Q: The target is a cupin type-2 domain-containing protein from Pseudomonadota: MTKVKDTASLIGDTFNPFPEPYKSILGDSECKGLGDLFGLTQFGVNLEILEPNAQSALRHWHTKSDEFLYLLEGELCLIMDGGEQVMKRGMCVGFPGGVENGHHLVNRSDKQAKFIVIGSRVAGDKAHYPDDDFKWVEASSGNWVACRKDGTRY
The starting minibinder is: MLTLEELIERLRKRFGEENVHFAKRSNFGGIPIDWIAVIKIDGYPHIFAAMKESELIKLLEEVLS

Predicted structure:
């Protein structure tokens, strides 16, 4: 039975699987998997909460998956190819899959910031990290490990 | 065949509670797959990911065997 949820009462995931130095660079955040609460399978809907100095992700772009961001609270700096822009409550942006415009959000304020991210789930999608010597490599079927771009493991 | 919950409990007993993390979440670390278990094996994190729960169960059963 579908039930309306109050997101404030949900306990999110704070785990960070990245190796150093990226774990420290990404800082502290909490992810609440909203879409998954309702069994949505075709796209993810996540509430992201970024502490001061945290980042939404390493700057990246997806080969296939679309991504959409909507600011709920606080301020975040959107960093893209060619520039930066401050996003505040009510602002939104989309990134079509396959467009090589690396992006991420950085909390340069002294307060928490919150946003919704929606991402499509497309088989064969890959992320590319233009600023970092980093990629995810499938070491065996379904088993992903953090590697440098030359393939050596972290 | 074990349930996902039973598998996670066994993995935690074998590898340590702090070394096994399970999440169903999209865009996890830039990996485009949702069913995720992160298991630290000999100090190194492995991300086991699949599009379906049954596929993740099979991966984790192999880790236990």
């Amino acid at each position: 039975m579908t039930k309306v949820k109050d997101t404030a009462s949900l306990i999110g995931d704070t785990f960070n699987p990245f190796p150093e130095p990226y774990k420290s660079i990404l800082g502290d955040s909490e992810c609440k998997g909203l879409g998954d609460l309702f069994g949505l399978t075709q796209f993810g809907v996540n509430l992201e909460i970024l502490e001061p100095n945290a980042q939404s992700a390493l700057r990246h772009w997806h080969t296939k998956s679309d991504e959409f961001l909507y600011l709920l609270e606080g301020e975040l700096c959107l960093i893209m190819d060619g520039g930066e822009q401050v996003m505040k409550r009510g602002m939104c942006v989309g990134f079509p899959g396959g467009v090589e415009n690396g992006h991420h959000l950085v909390n340069r304020s002294d307060k928490q910031a919150k946003f919704i991210v929606i991402g499509s789930r497309v088989a064969g999608d890959k992320a590319h990290y233009p600023d970092d010597d980093f990629k995810w490599v499938e070491a065996s079927s379904g088993n992903w490990v953090a590697c440098r771009k030359d393939g050596t493991r972290y | 065949m074990l349930t996902l919950e039973e598998l996670i409990e066994r993995l935690r007993k074998r590898f340590g509670e702090e070394n096994v993390h399970f999440a169903k979440r999209s865009n996890f670390g830039g990996i485009p797959i949702d069913w995720i278990a992160v298991i630290k094996i000999d100090g190194y994190p492995h991300i086991f990911a699949a599009m379906k729960e049954s596929e993740l169960i099979k991966l984790l059963e192999e880790v236990l065997s």

A: All structures and effects on binding here are computed estimates, untested by experiment.

Q: In the first round, binder Phe28 rests on target Phe15 and Pro17. Binder Ile47 meets target Pro17, Trp136 and Trp144, and pairs backbones with Trp144, as binder Ala49 does with target Gly142. Should we expect F28E+I47V+A49E to improve binding?

A: No, expect a large decline. No reliable bound arrangement emerges. Replacing a ring with a charge at a hydrophobic patch may hurt, but the changes cannot be judged separately.

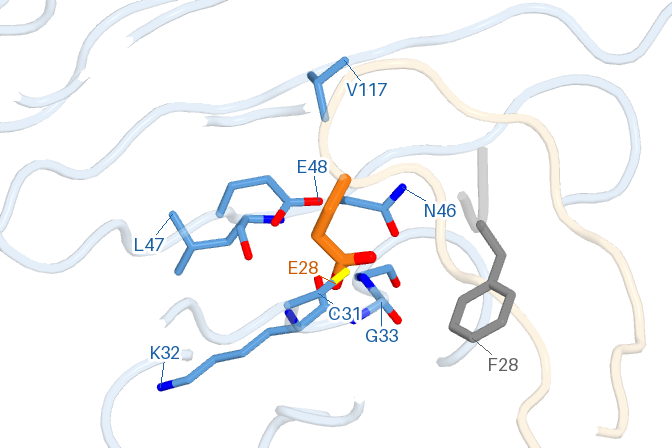
F28E is overlaid on the starting pose near target Cys31, Asn46 and Glu48, with the old side chain gray, the new one orange and target residues blue. Throughout, dashed lines are the polar contacts of just the one model drawn; some don't hold up in repeat predictions, and the text doesn't count them.

Q: Binder Ile31 touches target Trp144, and binder Phe48 touches target Asn143. Does I31L+I47K+F48I outperform the starting design?

A: No, it is predicted to underperform badly, again without a dependable pose. Lysine may suit the tryptophans around binder position 47 poorly, though any of the changes could contribute.

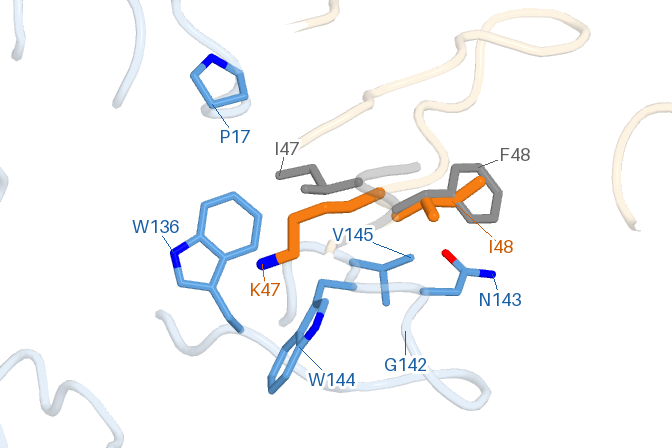
I47K and F48I are overlaid on the starting pose near target Trp136, Asn143 and Trp144.

Q: Binder Asp34 forms a salt bridge with target Arg121. Would D34G alter binding?

A: Hardly at all in the prediction, so the starting design stays. The bridge disappears, but Arg121 gains contacts with binder Met51 and the backbone of binder Ile33, which may compensate.

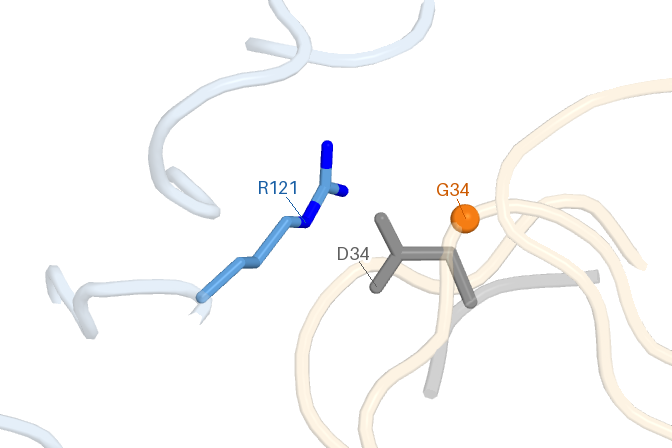
D34G is shown beside target Arg121.

Q: Binder Lys24 lies against target Asp36, and binder Pro45 grazes target Pro17 and Val145. Binder His46 hydrogen-bonds to target Asn143 and touches Val145. Would K24R+P45L+H46N make the binder better?

A: Probably not; it looks unchanged and is set aside. Binder Arg24 hydrogen-bonds to the target's Asp36 backbone, and the backbone of binder Leu45 bonds to target Arg153. Binder position 46 keeps only faint contacts, and binder Tyr44 loses target Val145 and Ala146. Gains and losses may cancel.

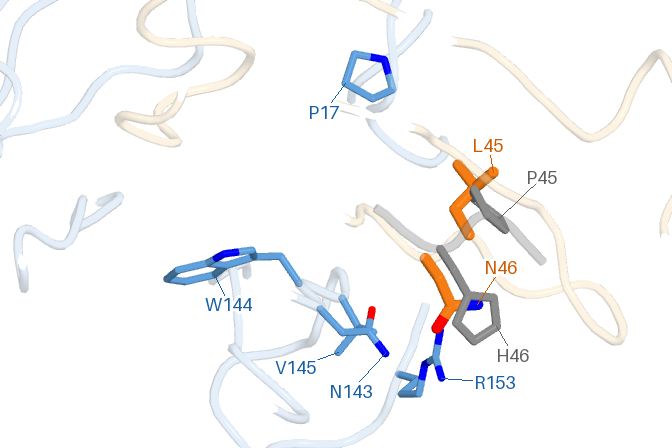
H46N and P45L are shown near target Asn143, Val145 and Arg153.

Q: Binder Met51, in a loop, has no lasting contact with the target. Could M51F give a tighter hold?

A: Yes, a tighter hold is predicted, making this the best design so far. The ring settles against target Arg121, Val122 and Ala123. A broad, rigid side chain probably covers this loop better than flexible methionine, although binder Arg25 loses its salt bridge to target Asp13.

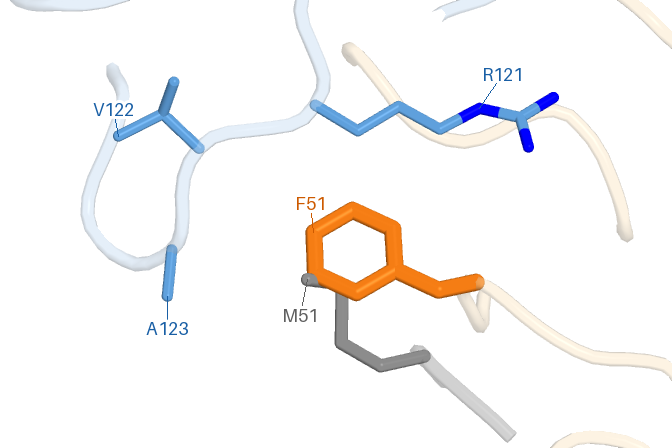
M51F is shown with target Arg121, Val122 and Ala123.

Q: Binder His46 still meets target Asn143 and Val145. Does H46E sacrifice binding strength?

A: Yes, predicted strength falls sharply. Glutamate keeps contact with both and adds a salt bridge to target Arg153, while binder residues 25, 26 and 30 lose contacts. The local picture does not explain the drop. Since neutral asparagine was tolerated alongside other changes, the charge may be responsible.

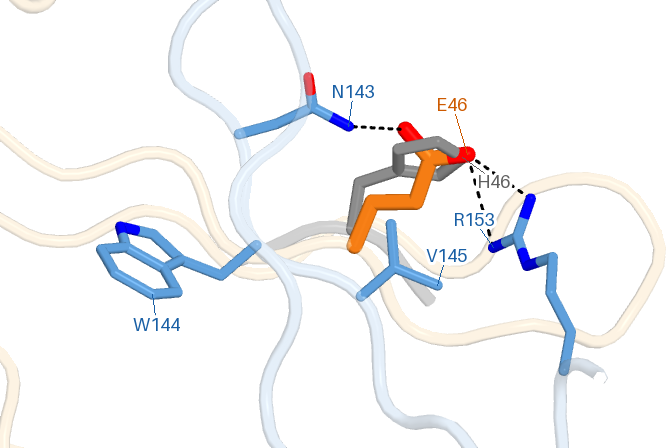
H46E is shown near target Asn143, Val145 and Arg153.

Q: Binder Ile33 has no regular partner, Pro45 skims target Trp144 and Val145, and Ile47 sits against target Pro17, Trp136 and Trp144. Should we expect I33A+P45I+I47V to help?

A: Yes, improvement is expected, and all three join Phe51 in the best design so far. Binder Ile45 reaches target Pro19, while Val47 keeps the Trp136 contact and Trp144 backbone pairing. Ala33 stays out of contact, and binder Arg25 regains its salt bridge. Branched residues suit this strand and its nonpolar neighbors, but no single change can take the credit.

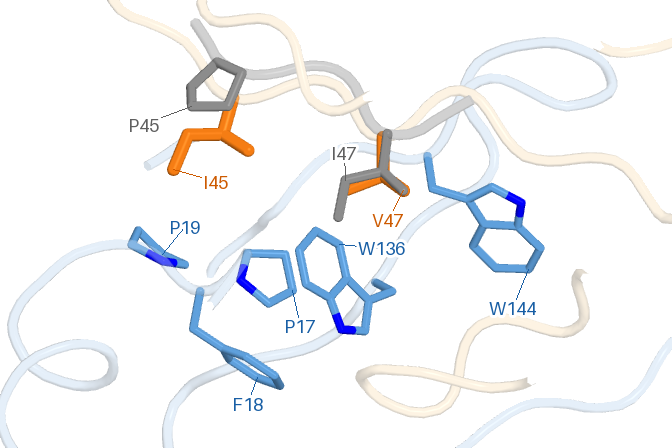
I47V and P45I are shown near target Pro19, Trp136 and Trp144.

Q: Binder Leu59, in the second helix, leans on target Gly142. Does L59G outperform the best design so far?

A: No, its predicted binding is far poorer. That contact goes, as does binder Arg25's salt bridge. Glycine removes hydrophobic bulk and tends to weaken helices, and either could matter.

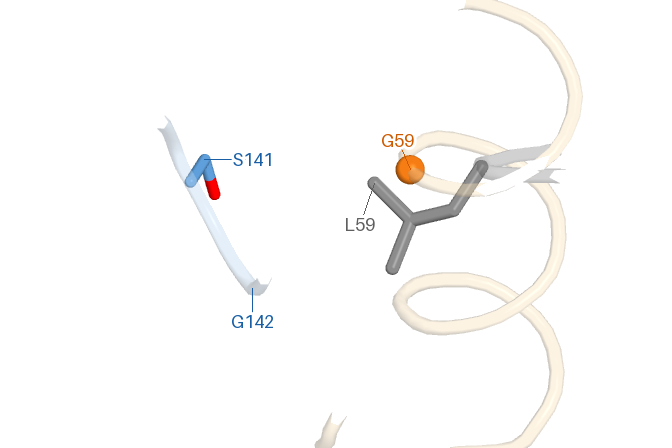
L59G is shown near target Ser141 and Gly142.

Q: Binder Arg25 bridges to target Asp13 and touches Cys31. Binder Ile45 meets target Pro19, and binder Phe48 meets target Asn143. Would R25K+I45L+F48L alter binding?

A: Yes, the variant is predicted to bind much more weakly. Lys25 keeps the bridge but loses Cys31, Leu45 only brushes Pro19, and Leu48 still meets Asn143. Looser packing may be the cause, so keeping the same charge or hydrophobicity may not be enough.

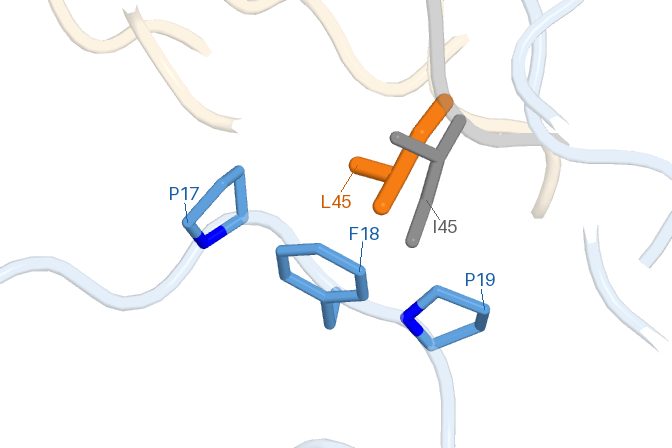
I45L is shown near target Pro17, Phe18 and Pro19.

Q: Binder Phe48 still touches target Asn143. Would F48M alone make the binder better?

A: Probably not; predicted binding looks unchanged, and Phe48 stays. Methionine makes the same contact, suggesting that a ring is not essential here.

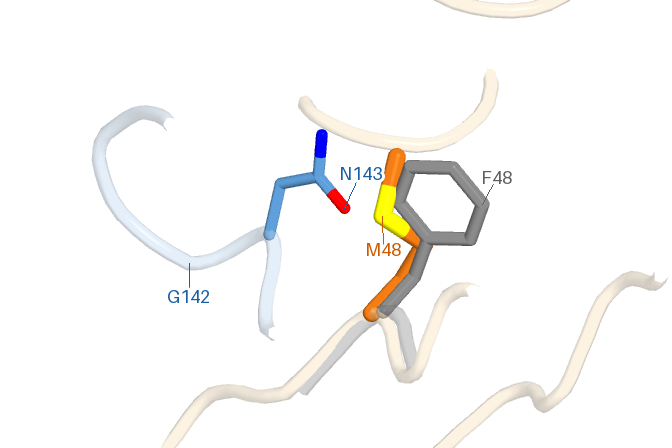
F48M is shown beside target Gly142 and Asn143.

Q: Binder Arg25 meets target Asp13 and Cys31, binder Ile31 meets target Trp136 and Trp144, and binder Phe48 meets target Asn143. Could R25Q+I31V+F48H tighten the hold?

A: No, the modeled hold is looser. Val31 and His48 keep their partners. Gln25 retains Cys31 and forms a backbone hydrogen bond to target Asp36, but cannot make the Asp13 salt bridge. That loss may contribute, though it is not isolated.

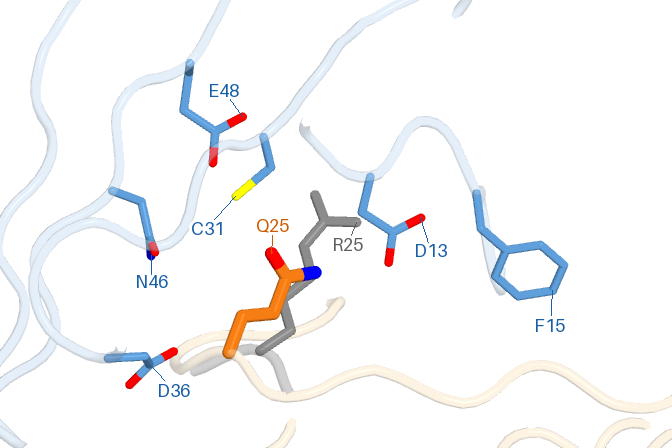
R25Q is shown near target Asp13, Cys31 and Asp36.

Q: Binder Val38, in the second strand, lies against target Phe15 and Pro17. Does V38I sacrifice binding strength?

A: Yes, predicted strength drops. Isoleucine touches the same residues, so the contacts do not explain it. Perhaps the extra carbon crowds a snug site.

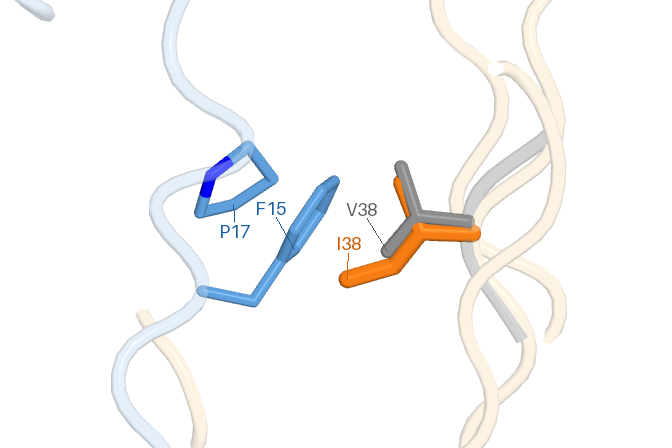
V38I is shown with target Phe15 and Pro17.

Q: Binder Gly43, in a loop, only grazes target Tyr154. Should we expect G43S to help?

A: No, expect no meaningful difference, so Gly43 stays. Serine is just as distant, probably leaving its hydroxyl without a target partner.

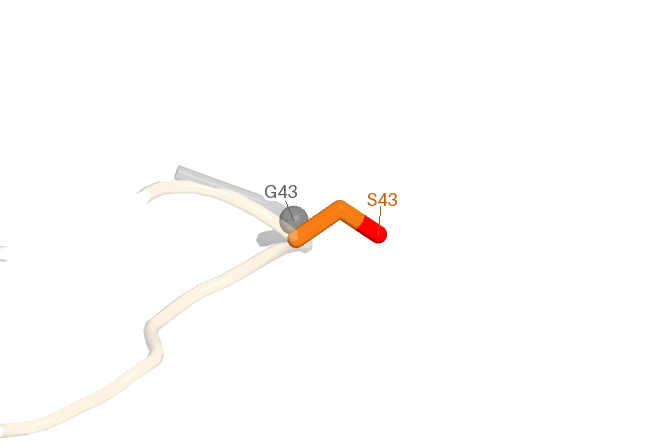
G43S is shown with no target residue close enough to draw.

Q: Binder Gly30, also in a loop, makes faint contact with target His62, Ala127 and Tyr129. Does G30E outperform the best design so far?

A: Yes, it does in the prediction, and Glu30 is carried forward. It fits against target His60, His62, Ala127 and Tyr129, and hydrogen-bonds to Tyr129. It seems to fill space that glycine leaves empty, with polar neighbors suited to a carboxylate.

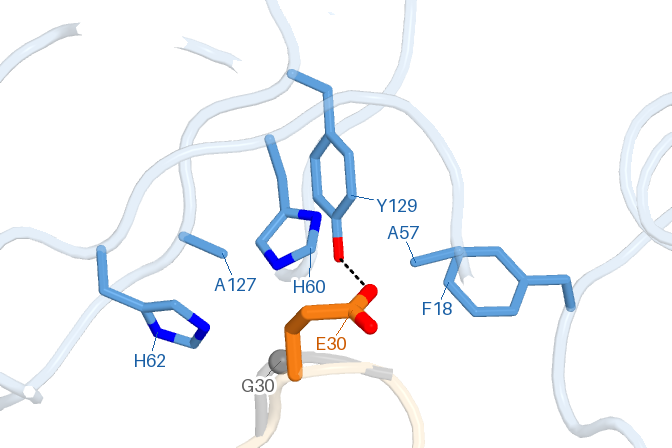
G30E is shown among target His60, His62, Ala127 and Tyr129.

Q: Binder Leu59 still rests on target Gly142. Would L59Q alter binding?

A: Yes, much weaker binding is predicted. Glutamine scarcely reaches Gly142, binder Ala49 loses its backbone pairing there, and binder Ile45 and His46 lose packing. As glycine also fared badly, leucine may brace this whole edge of the interface.

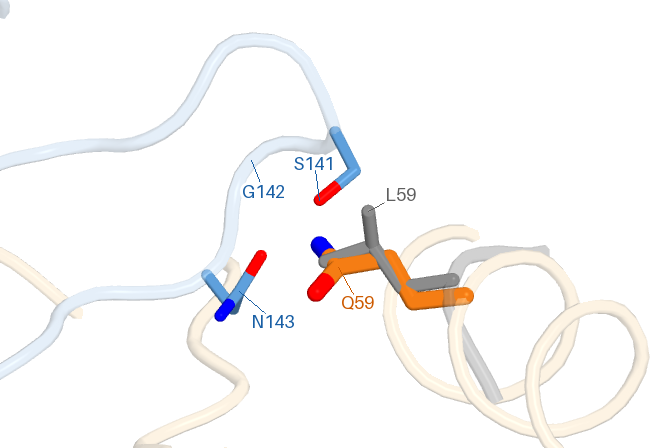
L59Q is shown near target Ser141, Gly142 and Asn143.

Q: Binder Glu30 sits by the target's histidines and Tyr129, Val47 meets target Trp136 and Trp144, and Leu59 meets target Gly142. Would E30D+V47K+L59M make the binder better?

A: Probably not; it looks far worse. Shorter Asp30 hydrogen-bonds to Tyr129 and Trp136 but leaves the histidines. Lys47 and Met59 keep their contacts, while binder Arg25 loses its hold on target Asp13, Phe15 and Cys31. Lost reach at 30 or a charge at 47 could matter, but neither is isolated.

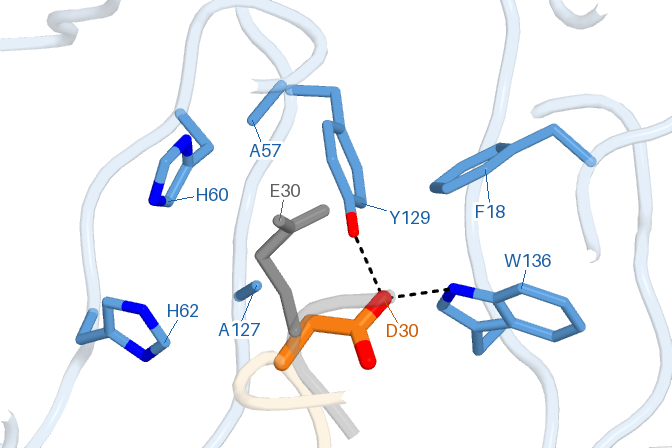
E30D is shown near target His60, His62, Tyr129 and Trp136.

Q: Which design is best overall?

A: The one carrying G30E+I33A+P45I+I47V+M51F. It is predicted to bind far better than the start, with a confidently modeled interface.

Its sequence is: MLTLEELIERLRKRFGEENVHFAKRSNFGEIPADWIAVIKIDGYIHVFAAFKESELIKLLEEVLS

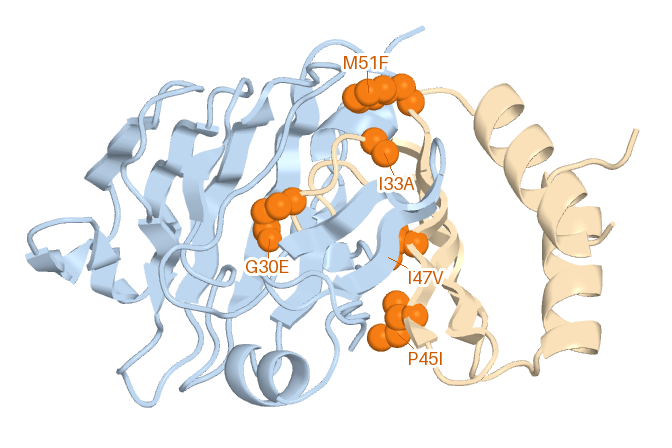
The final complex shows the target in pale blue and the binder in pale orange, with changed side chains as orange spheres.

Q: What does this target want from a binder?

A: The predictions favor a strand that pairs backbones with target Trp144 and Gly142 through binder positions 47 and 49. Around it they favor Ile45 against target Pro19, Val47 against Trp136, histidine at 46 and leucine at 59. They also favor binder loops that reach the target: phenylalanine at 51 for the Arg121 to Ala123 stretch, and glutamate at 30 for His60, His62 and Tyr129.

The best design also keeps binder Phe28 and Val38 on target Phe15, binder Ile31 on the tryptophans, and binder Arg25 bridged to target Asp13, though among these only position 38 is varied alone. There is modeled latitude for glycine at binder position 34, serine at 43 and methionine at 48.

The predictions argue against glutamate at 46, isoleucine at 38, and glycine or glutamine at 59. Lysine at 47 and replacements for Arg25 also look risky, although they appear only in combinations.